Mutational analysis of a nanobody against a Thermococcus methyltransferase

The target is a class I SAM-dependent methyltransferase from Thermococcus, or possibly one domain of it.

Target sequence: MRKKFQEKHGFEPLDGHFLSVPIPTESADTVITTYAFHHVPDEEKEDAIKEMLRVLKPSGKIVIADVMFESEEEKMRIGEEDGLKEEIEDEYFVTVDKLRKICGKLGLECRFERVNRYVWIAELFTPDRKG

Starting nanobody, numbered sequentially along the chain: QVQLVESGGGLVQAGGSLRLSCAASRRVLDDLDVAWFRQAPGKEREFVAKIDGIDDSTTYGDSVKGRFTISRDKGKNTVYLQMDSLKPEDTAVYYCAARLIGKRGLSPERFAYWGQGTQVTVSS

All structures and binding effects here are computed estimates that only experiments could confirm.

The first mutant combines Arg26Glu in CDR1 with Tyr113Val in CDR3. Arg26 hydrogen-bonds to the backbone of target Glu80 and Glu81 and rests on Asp82, while Tyr113 lies against target Leu84 and hydrogen-bonds to Glu87. The mutations are predicted to leave the binder about as potent as the parent sequence, which is retained. Glu26 keeps only the Asp82 contact and Val113 grazes Leu84, suggesting that the lost hydrogen bonds contribute little.

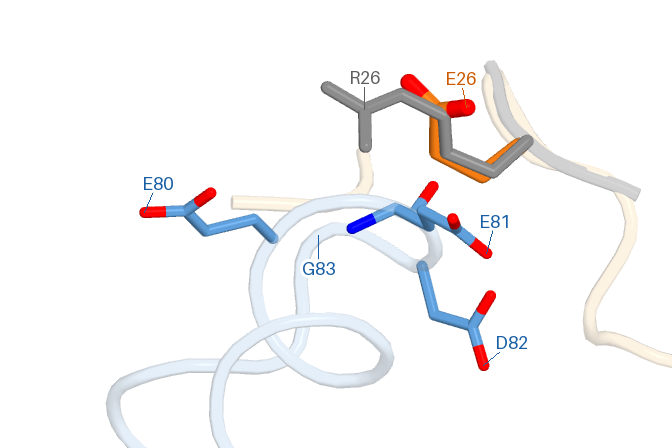
Arg26Glu beside target Glu80, Glu81, Asp82 and Gly83, with the old side chain gray, the new one orange and target residues blue. The close-ups each come from a single predicted structure, whose polar contacts are dashed; the description keeps to bonds found in a majority of the models.

Leu100Ile and Gly102Asp both fall in CDR3. Leu100 contacts target Glu87, Ile88, Phe93 and Tyr118, and Gly102 only brushes target Tyr35. Tighter binding is computed for this mutant, which becomes the parent sequence. Ile100 gives up Tyr118 but reaches target Val67 and Leu84, and Asp102 hydrogen-bonds to target His38 and His39. Nearby, binder Lys103 trades a salt bridge with target Glu87 for a backbone hydrogen bond with Tyr35, and binder Arg104 bonds to His39. A carboxylate suits histidine donors, although the two mutations cannot be credited separately.

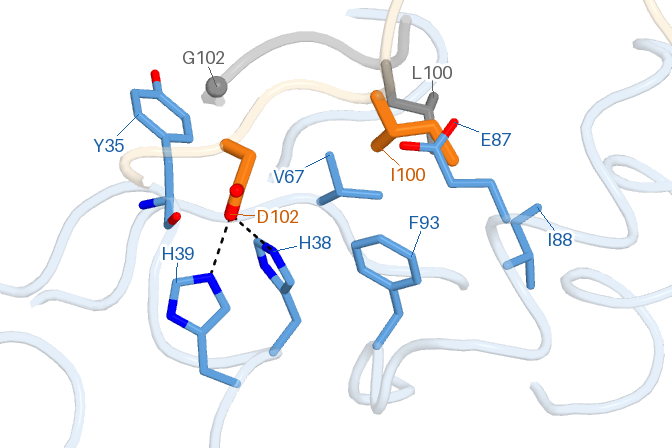
Leu100Ile and Gly102Asp with target Tyr35, His38, His39, Val67, Glu87, Ile88 and Phe93.

Val28Thr and Asp31Tyr in CDR1 are tested with Arg104Phe in CDR3. Val28 touches target Asp82, Asp31 touches target Tyr118, and Arg104 bonds to target His39 and forms a salt bridge with Glu91. By the model's reckoning, this mutant is a much weaker binder than the parent sequence. The pose shifts, and Thr28 has no stable partner. Tyr31 adds target Asn116, while Phe104 sits against target Ala36 and His39 without either polar bond. Losses at positions 28 and 104 could each contribute.

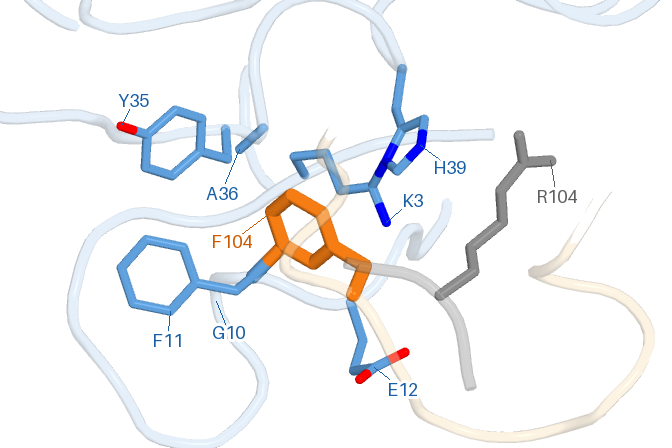
Arg104Phe with target residues including Phe11, Glu12, Tyr35, Ala36 and His39.

Ile54Val shortens a CDR2 side chain lying on target Tyr35 and Val119, and Tyr113Val again replaces the ring beside target Leu84 and Glu87. Carrying both, the binder is expected to attach about as firmly as before, and the parent sequence stands. Val54 preserves both contacts, so the extra carbon of isoleucine appears dispensable. Val113 makes only glancing contact and binder Asp102 loses target His38, without evident cost.

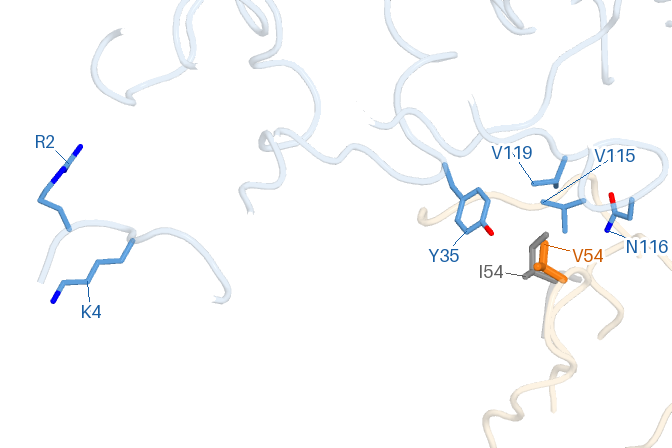
Ile54Val with target residues including Tyr35, Val115, Asn116 and Val119.

Another mutant pairs Asp31Tyr, at the position touching target Tyr118, with Ile54Val, next to target Tyr35 and Val119. Modelled engagement of the target intensifies, and both mutations are carried forward. Tyr31 spreads across target Asn116, Arg117 and Tyr118, while Val54 keeps only Tyr35. Broader coverage by the ring is the likelier cause, since Val54 brought no gain in the preceding mutant, but Tyr31 is not tested alone.

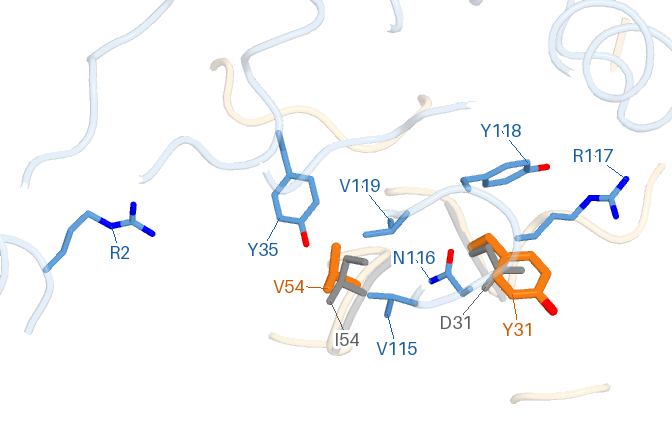
Asp31Tyr and Ile54Val with target residues including Tyr35, Asn116, Arg117, Tyr118 and Val119.

Ile100Asn and Ala112Arg alter CDR3, where Ile100 sits among target Val67, Leu84, Glu87, Ile88 and Phe93 and Ala112 rests on Glu87. The prediction is a large loss for binding. No reliable binding arrangement emerges, so new contacts cannot be assigned. A polar amide is probably ill suited to the largely hydrophobic site around position 100, and arginine may be too long for the space alanine occupies.

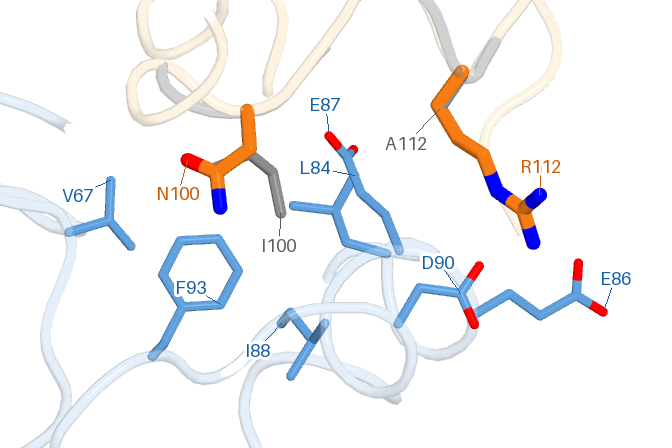
Ile100Asn and Ala112Arg, laid onto the parent pose, with target residues including Val67, Leu84, Glu87, Ile88 and Phe93.

Ile100His changes the same position, together with Asp102Trp and Lys103Ile. Asp102 bonds to target His38 and His39, and Lys103 to target Thr34 and the Tyr35 backbone. In the model, these mutations render the binder far less potent than the parent sequence. Again the complex cannot be placed with confidence. The mutant puts a polar ring in the hydrophobic site and replaces two hydrogen-bonding side chains with hydrophobic ones, any of which might unseat the loop.

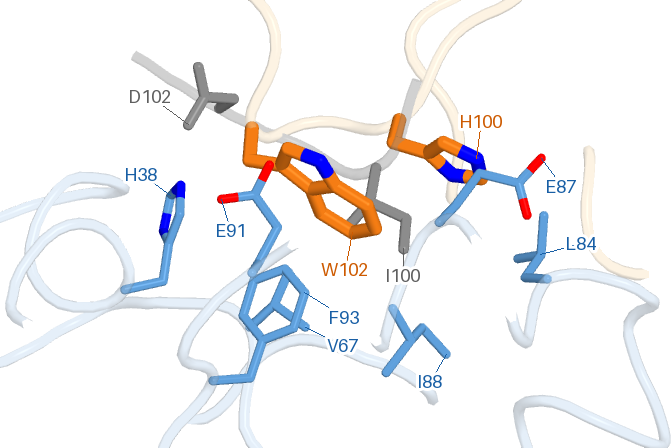
Asp102Trp and Ile100His with target residues including His38, Val67, Leu84, Glu87 and Phe93.

Tyr31Glu replaces the ring covering target Asn116, Arg117 and Tyr118, and Arg104His replaces the partner of target His39 and Glu91. The computed result is weaker binding than the parent sequence. Glu31 no longer contacts Arg117, despite their opposite charges. His104 still bonds to His39 but, being shorter and mostly neutral, forms no salt bridge with Glu91. Either loss could explain the decline.

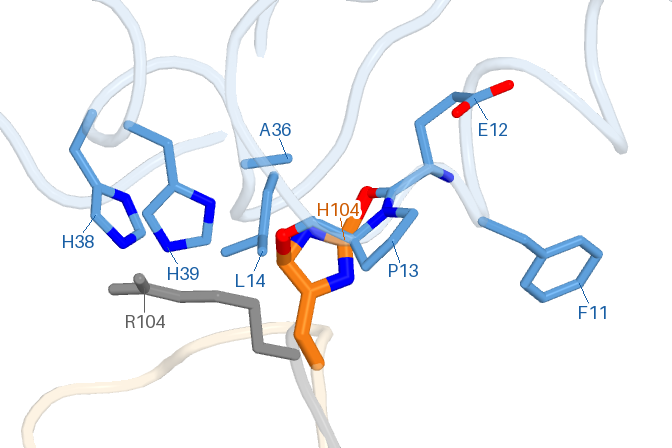
Arg104His with target residues including Glu12, Pro13, Ala36, His38 and His39.

Arg26Gly, Tyr31Pro and Tyr113Val replace residues that contact target Glu80 to Asp82, Asn116 to Tyr118, and Leu84 and Glu87, respectively. The model rates this mutant a much weaker binder than the parent sequence. The nanobody shifts, leaving Gly26 without a steady partner, Pro31 against target Tyr35, Tyr118 and Val119, and Val113 against target Gly83 and Leu84. Binder Val2 also loses its backbone hydrogen bond with Gly83. Because Val113 was tolerated earlier, a reshaping of CDR1 by flexible glycine and rigid proline is the more plausible cause.

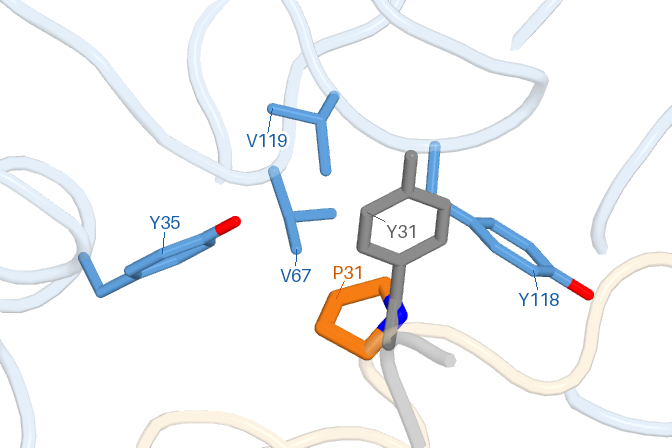
Tyr31Pro, with the parent binder laid onto the new pose, beside target Tyr35, Val67, Tyr118 and Val119.

Val28Arg and Tyr113Trp enlarge the residues that meet target Asp82 and the Leu84 and Glu87 pair, respectively. With these mutations, the binder is predicted to attach far less firmly. The model finds no dependable placement for it. Arginine might in principle complement Asp82, but one or both side chains may be too bulky here.

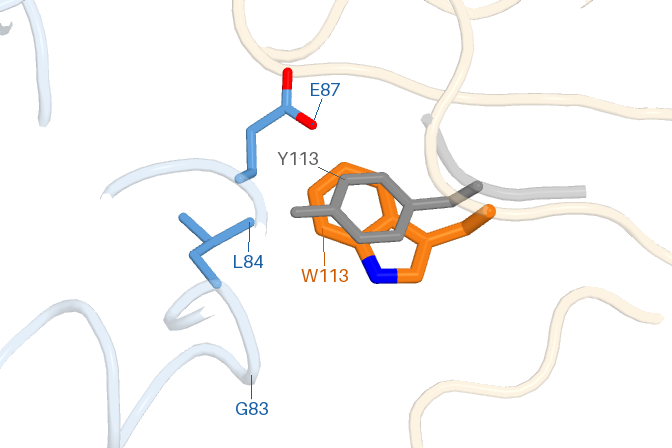
Tyr113Trp with target Gly83, Leu84 and Glu87.

Arg26Tyr and Tyr31Lys change the CDR1 residues facing target Glu80 to Asp82 and Asn116 to Tyr118. Predicted engagement remains essentially unchanged, and the parent sequence is kept. Tyr26 lies along target Glu81, Asp82 and Gly83 without the former hydrogen bonds, and Lys31 retains Arg117 and Tyr118. The long hydrocarbon stem of lysine may partly substitute for a ring, though opposing effects of the two mutations could also cancel.

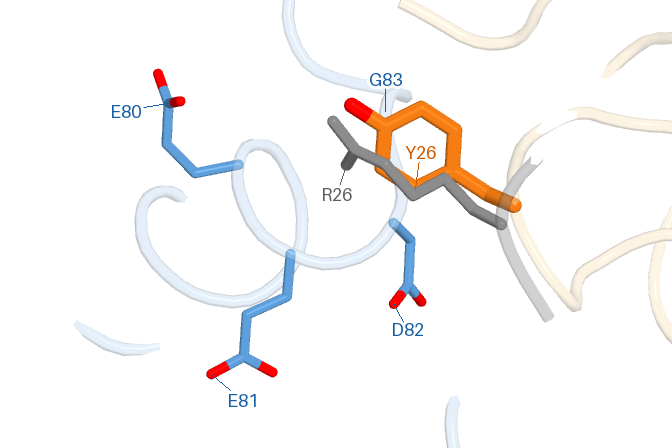
Arg26Tyr with target Glu80, Glu81, Asp82 and Gly83.

Arg26Gln, at the position bonded to the target Glu80 and Glu81 backbone, is combined with Ile100Met and Ile101Pro in CDR3. Ile100 occupies the hydrophobic site around target Phe93, and Ile101 touches target Tyr35. The model scores this as a gain for binding, and the mutant becomes the parent sequence. Gln26 keeps only Asp82. Met100 exchanges target Ile88 for Tyr118 while preserving its backbone hydrogen bond to Glu87, and Pro101 contacts both Tyr35 and Val67. Flexible methionine may fit the site better and proline may stiffen the loop, but their contributions are not separated.

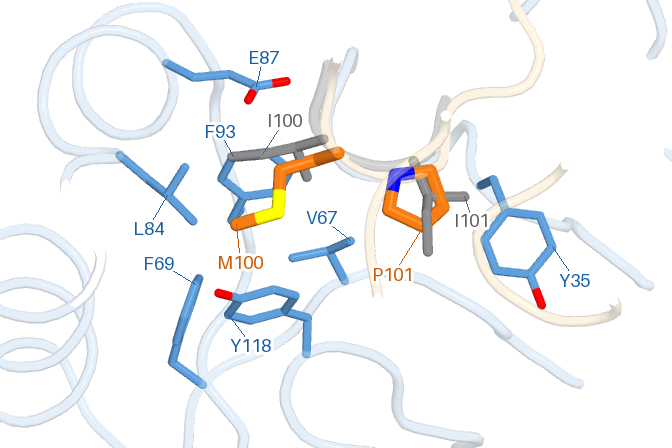
Ile100Met and Ile101Pro with target Tyr35, Val67, Phe69, Leu84, Glu87, Phe93 and Tyr118.

Val28Tyr and Val54Tyr place rings where valines touch target Asp82 and Tyr35, respectively. They are expected to make the binder much less potent than the parent sequence. Tyr28 additionally reaches target Arg117 and Tyr118, and Tyr54 reaches target Val115 and Val119, while binder Tyr113 loses a hydrogen bond to the target Leu84 backbone. These contacts do not readily explain so large a decline, although crowding is possible.

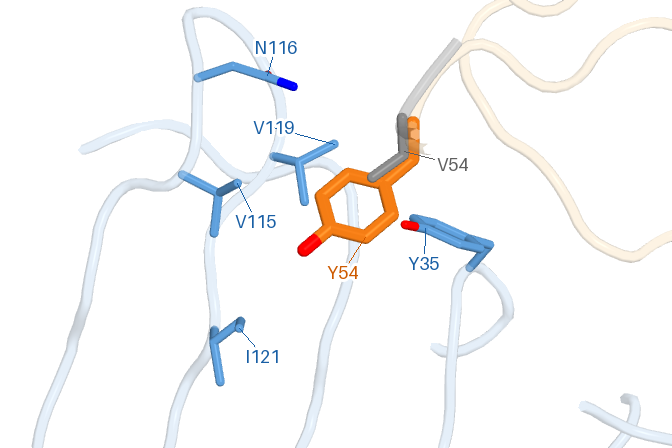
Val54Tyr with target Tyr35, Val115, Asn116, Val119 and Ile121.

Tyr31Asp restores the starting residue beside target Asn116 to Tyr118, and Leu32Tyr enlarges its neighbor, which touches Tyr118. Much weaker binding is computed. Asp31 loses Arg117, while Tyr32 adds target Leu84 and a hydrogen bond to Glu87. Elsewhere, binder Val28, Pro101 and Tyr113 lose their links to target Asp82, Val67 and the Leu84 backbone, respectively. The ring at position 32 may displace its neighbors, compounding the reduced coverage at position 31.

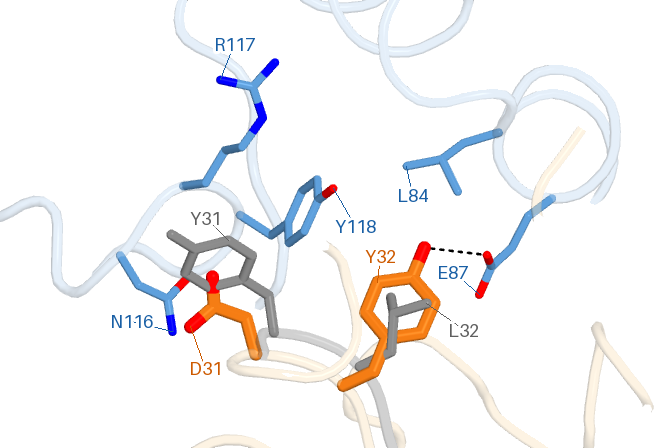
Tyr31Asp and Leu32Tyr with target Leu84, Glu87, Asn116, Arg117 and Tyr118.

Tyr31Phe, Arg104Leu and Tyr113Met each remove a polar group. Tyr31 covers target Asn116 to Tyr118, Arg104 bonds to target His39 and Glu91, and Tyr113 bonds to target Leu84 and Glu87. By the model's estimate, the mutant binds more weakly than the parent sequence. Phe31 keeps the same neighbors, but Leu104 merely touches target Asp15 and His39, and Met113 makes no hydrogen bonds. Binder Met100 also loses Leu84 and Glu87. The missing polar bonds probably matter, particularly the Glu91 salt bridge, which is absent from every mutant that replaces Arg104.

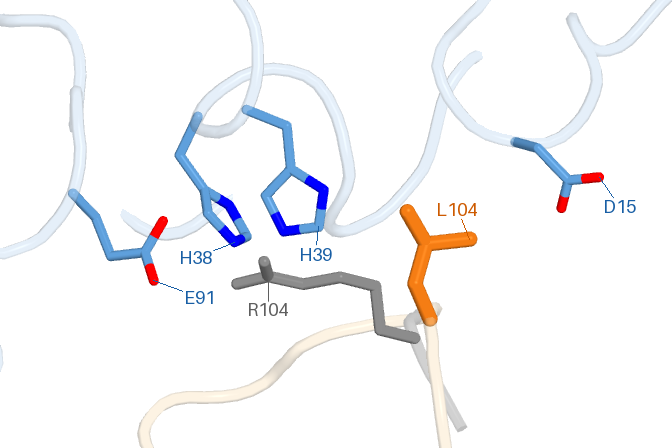
Arg104Leu with target Asp15, His38, His39 and Glu91.

The best design overall differs from the start by Arg26Gln, Asp31Tyr, Ile54Val, Leu100Met, Ile101Pro and Gly102Asp. It is predicted to bind far better than the starting nanobody, with a confidently modelled interface.

Final sequence: QVQLVESGGGLVQAGGSLRLSCAASQRVLDYLDVAWFRQAPGKEREFVAKIDGVDDSTTYGDSVKGRFTISRDKGKNTVYLQMDSLKPEDTAVYYCAARMPDKRGLSPERFAYWGQGTQVTVSS

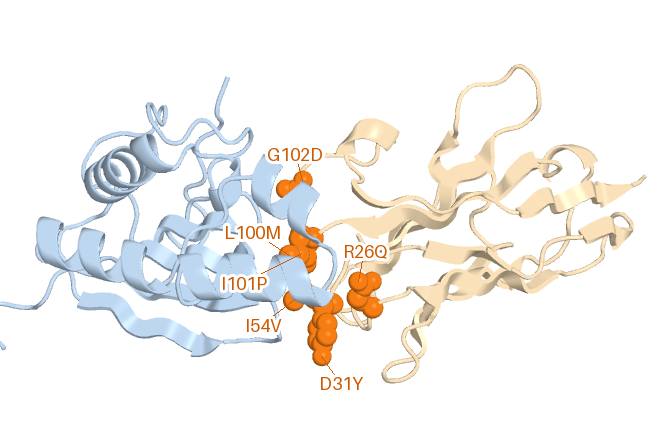
The final complex, with the target pale blue, the binder pale orange and side chains that differ from the start as orange spheres.

Since every mutant carries several changes, preferences at single positions remain inferences. The predictions favor an interface centered on CDR3, with a nonpolar residue such as methionine at binder position 100 among target Val67, Leu84 and Phe93, followed by proline against Tyr35 and Val67. They favor Asp102 for target His38 and His39, Lys103 for target Glu12 and the Tyr35 backbone, and Arg104 for target His39 and Glu91. In CDR1, tyrosine at position 31 suits target Asn116 to Tyr118, with lysine possibly tolerated. Compact hydrophobic residues are preferred at binder positions 28, 32 and 54. Position 26 accepts varied side chains that keep contact with target Asp82, and position 113 tolerates valine in place of tyrosine. The predictions argue against polar residues at 100, replacement of Arg104, glycine at 26 combined with proline at 31, acidic residues at 31, and added bulk at 28, 32, 54, 112 or 113.